The target is an antibiotic biosynthesis monooxygenase from Alphaproteobacteria.

Target sequence: MAGERAMRQSPALTAKGSGARLARCRAGPQKMDSPEERNTMSEQYALSVTFHVKPEHTEEFSEWVKENVTETRKDEGVIVFNFHRVSGAPTWILYEIWETEEHSSVHRQKPDVQAFFAQWERLLSDKPEVYRLEPVA

Starting minibinder sequence: MEFLSARFQRLWDKVSDEELKKILDWKLEKANEFRDRIIALLNSPEARTGEGREAIRKNSNEAEEWSDLFIAIAKYKIRREARRRRQ

In silico complex, binder last:
């Protein structure tokens, strides 16, 4: 329950509102009738998220991360979904790539994922930092 | 089963009753979705082909996995309710 509070996790991520991009793309059948939809589906959606975890909760956060990664790698459209911890620090970095923004949006609406988000206010020392990434190489 | 372990209990005890219900509903809906795909395949000419039989097998495995998850989480929910009544 607390879960709904975590939906406002990252200013960059939540401020953009998942809704801005949902209308263009649906996780429906690929038989796109529009060339524009076909072109936008070729564009990958990449994010980096940095989590600052309260030191007393690092073991618990690690356990939540393991469950989240295991389930997320089953989601339609996921290409990369990797968490790493900064060595010696209570900081985790998530790097994720999705086939489309819509796939990422559908993932974020899953009740399992929202239950994880709901833990963030309790587990994190600050809001996550989210960066929308563009390919460079 | 993993859903009854101390680690699982510690994590999932943080999940609200409302969220747990949504998770259960989602797992059941997924199981039903794959079951419906099996029924559609069984009612089609493809059921008599090797490809159709393999699709039925794959969808059956999915339906079973989702149903097992639903059952395990439902059992956890019952035990959690009993623990909380004792406290």
């Amino acid at each position: 329950m607390a879960g709904e509070r975590a939906m406002r996790q990252s200013p960059a991520l939540t401020a953009k509102g998942s809704g801005a991009r949902l209308a263009r793309c649906r996780a429906g059948p690929q038989k796109m009738d529009s060339p524009e939809e076909r072109n936008t589906m070729s564009e990958q959606y990449a994010l980096s998220v940095t989590f600052h975890v309260k030191p007393e909760h690092t073991e618990e956060f690690s356990e939540w991360v393991k469950e989240n990664v295991t389930e997320t790698r089953k989601d339609e459209g996921v290409i990369v979904f990797n968490f790493h911890r900064v060595s010696g620090a209570p900081t985790w970095i998530l790097y994720e790539i999705w086939e489309t923004e819509e796939h990422s949006s559908v993932h974020r609406q899953k009740p399992d994922v929202q239950a994880f988000f709901a833990q963030w206010e309790r587990l994190l020392s600050d809001k996550p930092e989210v960066y929308r990434l563009e390919p460079v190489a | 089963m993993e859903f009854l372990s101390a680690r699982f209990q510690r994590l999932w005890d943080k999940v609200s009753d409302e969220e747990l219900k949504k998770i259960l509903d989602w797992k059941l809906e997924k199981a039903n979705e794959f079951r419906d795909r099996i029924i559609a395949l069984l009612n089609s000419p493809e059921a008599r082909t090797g490809e159709g039989r393999e699709a039925i097998r794959k969808n059956s495995n999915e339906a079973e996995e989702w149903s097992d998850l639903f059952i395990a989480i439902a059992k956890y929910k019952i035990r959690r309710e009993a623990r909380r009544r004792r406290q």

Every structure and every change in binding described here was computed, and none was measured.

We begin with a round that paired R7E with L11Y, after which the predicted interface was less stable. In the binder's first helix, Arg7 had rested against the target's Glu63 and formed a salt bridge with its Glu67, while Leu11 had lain against Glu63 and Trp64. The variant could not be placed on the target with any confidence. A glutamate facing acidic residues could be repelled, and a tyrosine could be too bulky, but this round could not separate those effects. The starting design remained the baseline.

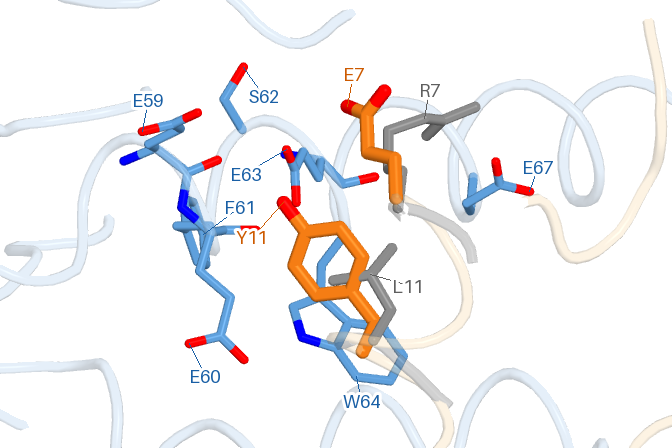
R7E and L11Y laid onto the earlier pose near target Glu63, Trp64 and Glu67, with old side chains in gray, new ones in orange and target residues in blue. These views use one predicted model apiece and draw its polar contacts as dashes; the text counts only contacts that most of the models share.

Next came K14A, and predicted binding went down. The binder's Lys14, also in the first helix, had sat close to the target's Arg122, so you might have expected that removing a positive charge would help. Yet the alanine variant had no reliable pose and was dropped. Perhaps the long side chain offered something that outweighed the repulsion.

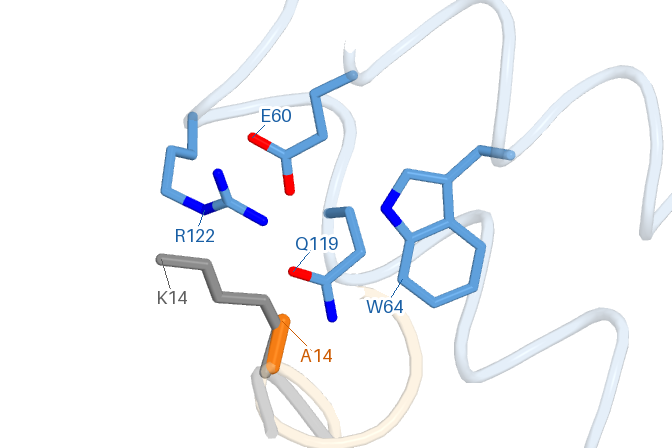
K14A beside target Glu60, Trp64, Gln119 and Arg122.

At the same position, K14V was also a predicted setback. Valine likewise removed the charge near the target's Arg122, and again the binder's placement was uncertain. Valine is short and branches near the backbone, which suits a helix poorly, though limited reach was the simpler explanation shared with alanine. Lys14 stayed.

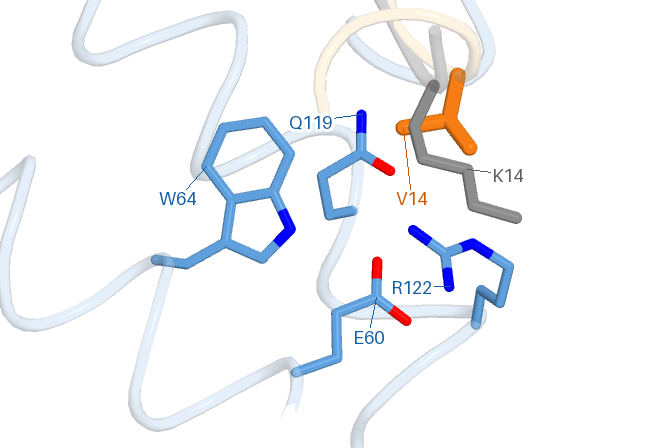
K14V laid onto the earlier pose near target Glu60, Trp64, Gln119 and Arg122.

Moving to the second helix, W26Y left the design a stronger binder in the prediction. The binder's Trp26 had lain against the target's Lys110, in a loop, and the neighboring Pro111. Tyrosine kept those partners, while the pose shifted and the binder's Arg10 lost its salt bridge to target Glu63. Aromatic rings sit well against proline, and the smaller ring may have allowed a better fit, though the contacts alone did not explain the gain. This became the baseline.

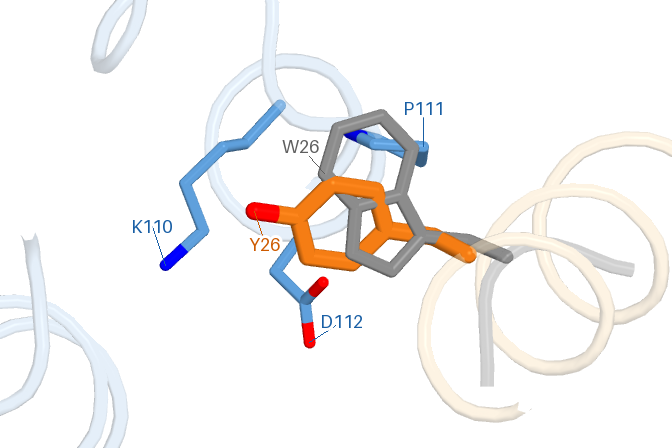
W26Y beside target Lys110, Pro111 and Asp112.

The following round combined A6E and F8R, and the variant was predicted to have much higher affinity. Neither Ala6 nor Phe8, in the binder's first helix, had held a steady contact with the target. Glu6 made none either, but Arg8 formed a salt bridge with target Glu67, and the binder's Leu11 now rested against that glutamate too. A positive charge beside an acidic stretch of helix was an appealing explanation, although neither edit was tested alone. Both joined W26Y in the baseline.

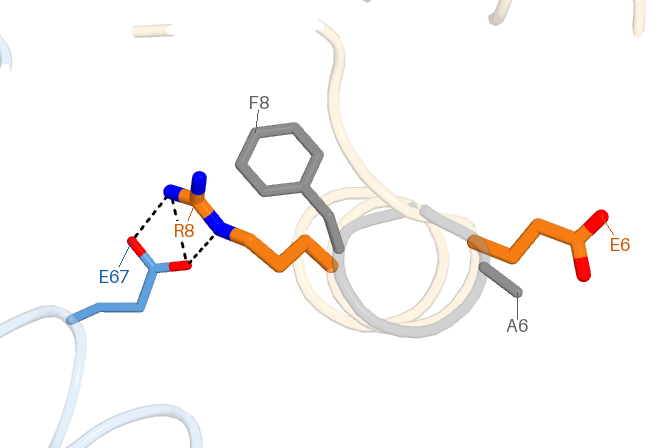
F8R and A6E, shown with target Glu67.

Then S16P and S60A together were expected to weaken the complex. Binder position 16, in the loop between the first two helices, and position 60, in the third helix, had no steady target contact before or after. However, the binder's Glu19 lost its contact with target Ala115. Proline restricts the backbone and might have disturbed the start of the second helix, but the pair left the cause open. Neither was kept.

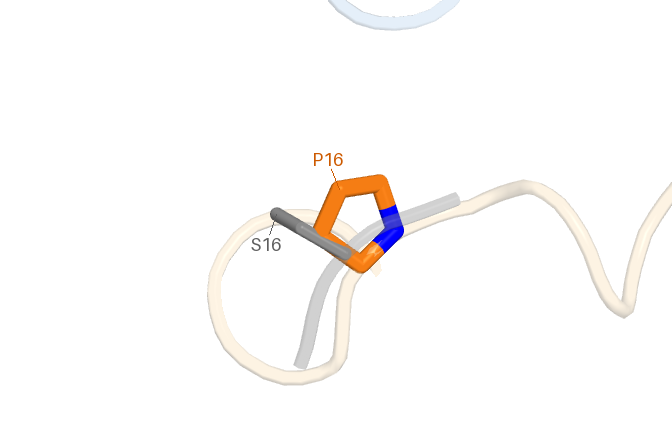
S16P, with no target residue close enough to be drawn.

After E2V, the modelled interface was about as stable as before. Neither glutamate nor valine at this position, near the binder's amino terminus, engaged the target steadily. The pose moved with no evident benefit, and the baseline stood.

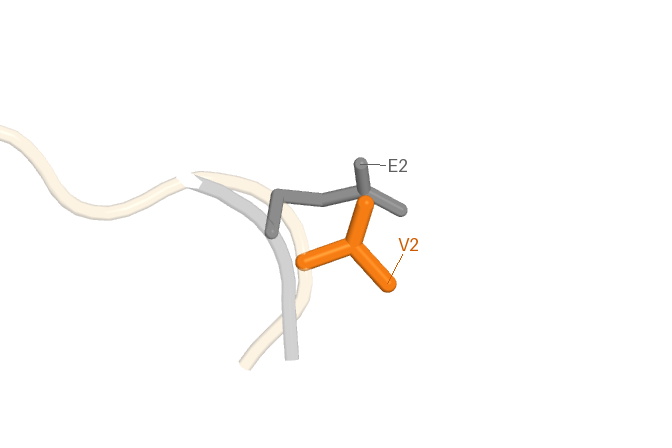
E2V, with no target residue near enough to appear.

With E62L, predicted binding was again flat. This third-helix position of the binder made no lasting contact with the target as either residue, so the new hydrophobic side chain apparently had nothing to bury itself against. It was not adopted.

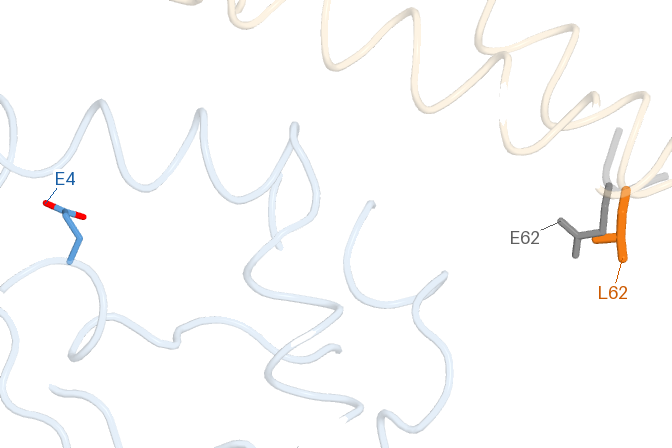
E62L, shown with target Glu4.

S16P then returned alongside L69E, and the combination was a predicted setback. Pro16 still had no steady partner. In the binder's third helix, Leu69 had had none either, but Glu69 formed a salt bridge with target Lys74 while approaching the like-charged Glu71. The pose shifted, bringing the binder's Lys27 near Lys74 as well. Notice that the contact between binder Glu19 and target Ala115 disappeared again, as in the earlier proline variant. The baseline was unchanged.

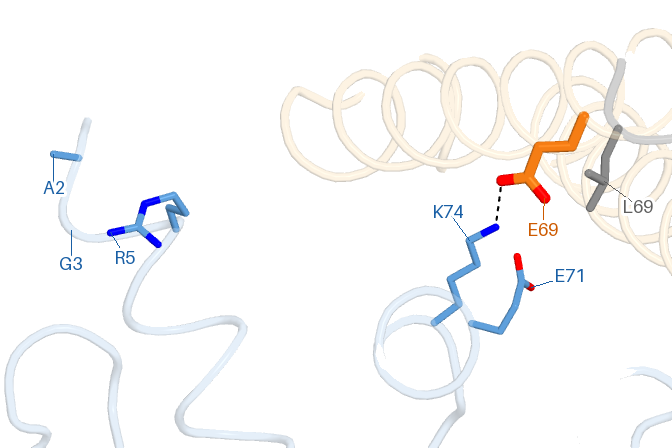
L69E near target Glu71 and Lys74, with Ala2, Gly3 and Arg5 also drawn.

Back in the first helix, K14L left an about equally good binder by prediction. In this baseline, Lys14 lay against the target's Glu60 and Arg122 and made a backbone hydrogen bond to Gln119. Leucine kept that bond, shed the charge repulsion and settled against target Trp64 instead, while the binder's Arg8 added packing against Glu67. So the charge seemed dispensable, and side-chain length may have been what alanine and valine lacked. Bear in mind that those were tried on the starting design, which may have been less forgiving. Lysine was retained.

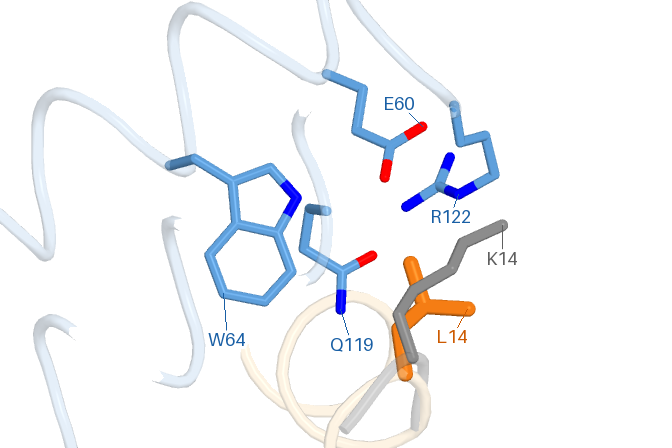
K14L among target Glu60, Trp64, Gln119 and Arg122.

On its own, L69E was predicted to preserve affinity. Where leucine had had no steady partner, the binder's Glu69 again paired with target Lys74 and came close to Glu71, so attraction and repulsion may have cancelled. Elsewhere, binder Lys14 gained contact with target Trp64, and binder Lys27 lost its salt bridge to target Asp112. The edit was not kept, but it pointed to S16P as the likely liability in their earlier pairing.

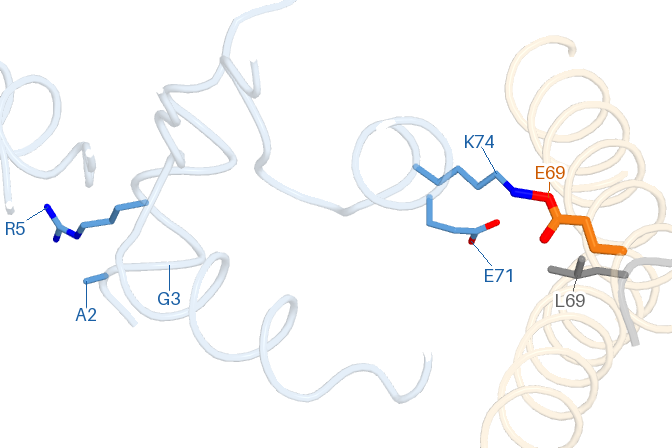
L69E with target Glu71, Lys74, Ala2, Gly3 and Arg5.

The pair R48G and W66Y was expected to leave the complex essentially unchanged. Binder position 48 lay in a loop and position 66 in the third helix, and neither held on to the target before or after, which fit the outcome. We stayed with the baseline.

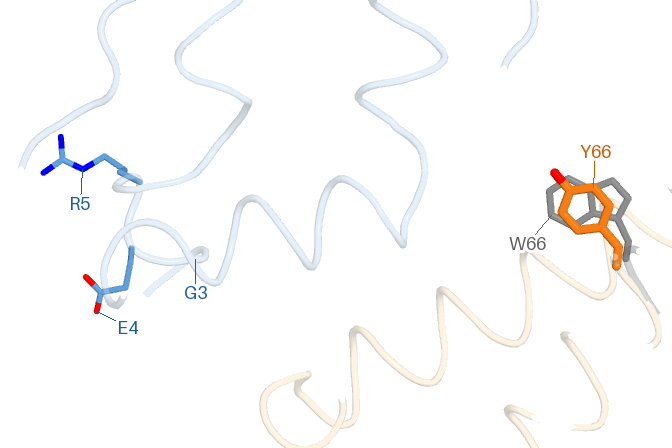
W66Y, shown with target Gly3, Glu4 and Arg5.

When L11Y was made alone, the predicted interface was far less stable. The binder's Leu11 had been nestled among Glu60, Glu63, Trp64 and Glu67 on the target helix, and with tyrosine no dependable pose emerged. Leucine probably fitted snugly between the tryptophan ring and the glutamates' carbon chains, leaving no room for a long, rigid ring. The edit was rejected. It might also have been enough to account for the opening round, so the effect of R7E remained unknown.

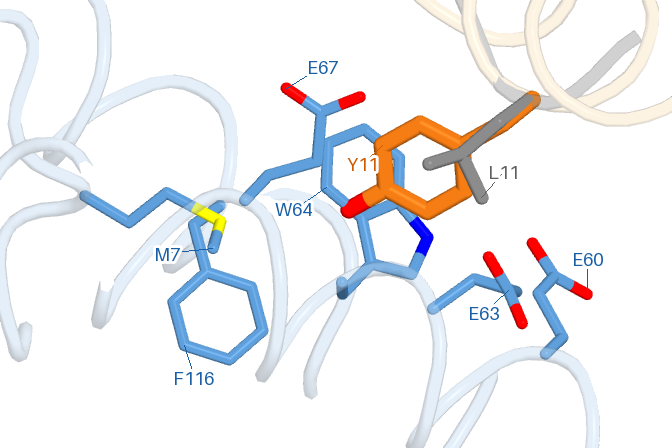
L11Y laid onto the earlier pose near target Glu60, Glu63, Trp64 and Glu67.

With E2V and L69E combined, predicted binding stayed level. The binder's Val2 found no steady partner, and its Glu69 again bridged to target Lys74 near Glu71. As the pose shifted, binder Lys27 came near Lys74 and lost its bridge to Asp112, and binder Lys14 stopped packing against target Arg122. Edits that had been neutral separately were neutral together, and neither was carried forward.

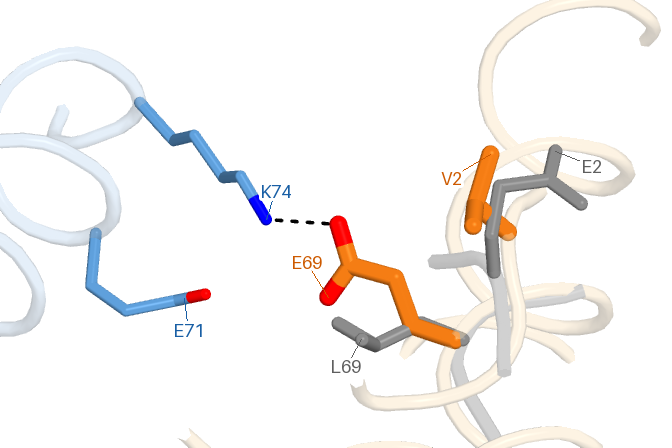
L69E and E2V with target Glu71 and Lys74, the old binder laid onto the new pose.

Introduced into the second helix, K22L was a neutral change for predicted binding. The binder's Lys22 had leaned on the target's Pro111, and leucine did the same. That suggested the contact relied on the side chain's carbons rather than its charge. The baseline kept lysine.

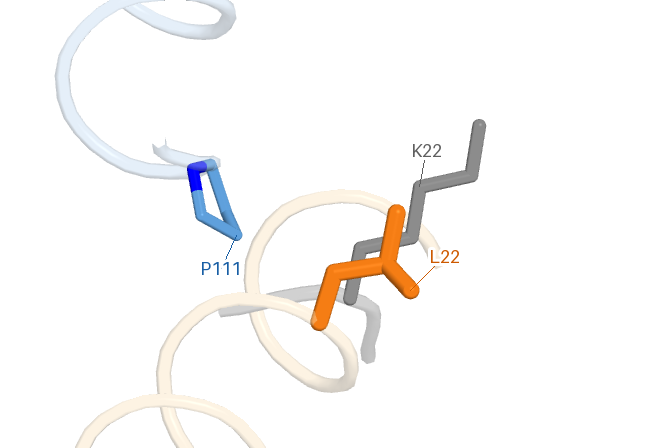
K22L beside target Pro111.

W12K left the design a much weaker binder in the prediction. Trp12, in the binder's first helix, had made a hydrogen bond to target Glu67. You might think lysine would suit a glutamate, but it made no steady contact, and the binder took up a different pose. The rigid indole may have both positioned the hydrogen bond and supported the binder's own packing. Trp12 stayed.

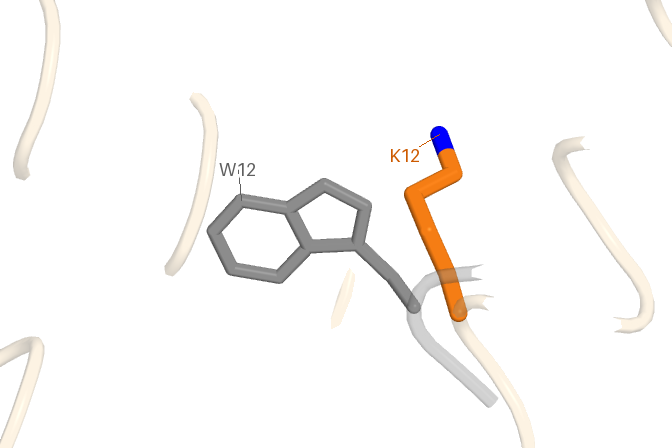
W12K, with the old binder laid onto the new pose and no target residue close enough to be drawn.

The I23G variant was predicted to have sharply lower affinity. Ile23, in the binder's second helix, had pressed against the target's Pro111 and Asp112, whereas glycine hardly reached them and the pose shifted. Removing the side chain probably left a gap, and glycine may also have loosened the helix. It was discarded.

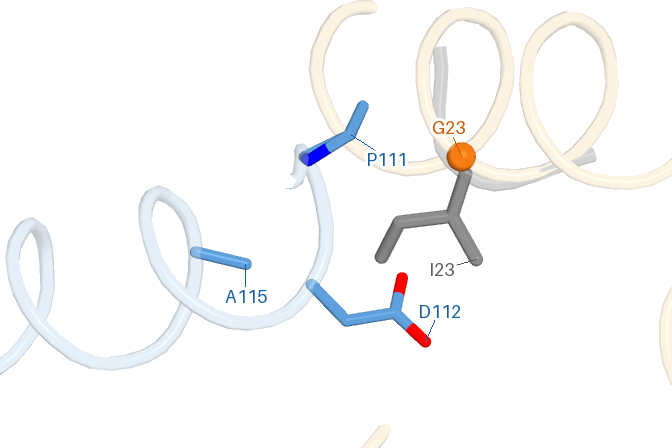
I23G near target Pro111, Asp112 and Ala115.

The best design overall therefore carried A6E, F8R and W26Y. It had a confidently modelled interface and was predicted to bind far better than the start.

Its sequence was: MEFLSERRQRLWDKVSDEELKKILDYKLEKANEFRDRIIALLNSPEARTGEGREAIRKNSNEAEEWSDLFIAIAKYKIRREARRRRQ

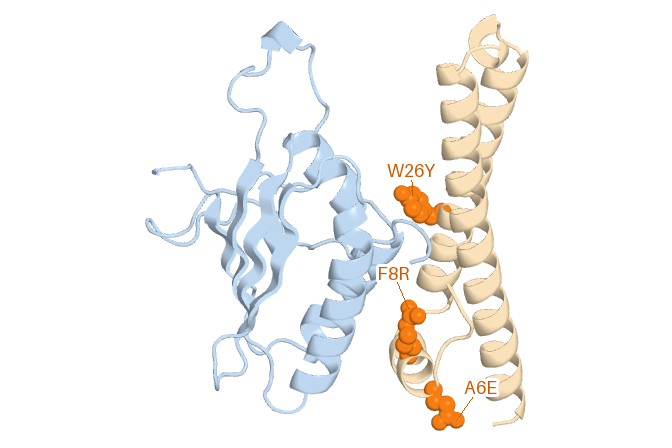
The whole final complex, with the target in pale blue, the binder in pale orange and the side chains changed from the start as orange spheres.

So what does this target want? Against its helix bearing Glu60, Glu63, Trp64 and Glu67, the predictions favored leucine at binder position 11 and tryptophan at 12, with Arg7 and Arg8 facing the glutamates and Val15 resting on Trp64. Arg8's advantage was seen only together with Glu6. Position 14 appeared to need a fairly long side chain, either lysine or leucine.

Around the target's Lys110, Pro111 and Asp112, the predictions favored packing from the binder's second helix: isoleucine at 23, tyrosine over tryptophan at 26, and lysine or leucine at 22. Binder Glu19 also touched target Ala115, while the salt bridge from binder Lys27 to Asp112 seemed expendable.

The predictions argued against tyrosine at 11, lysine at 12, short side chains at 14, glycine at 23 and probably proline at 16. Edits to the binder's third helix brought no predicted gain, even when they added a salt bridge.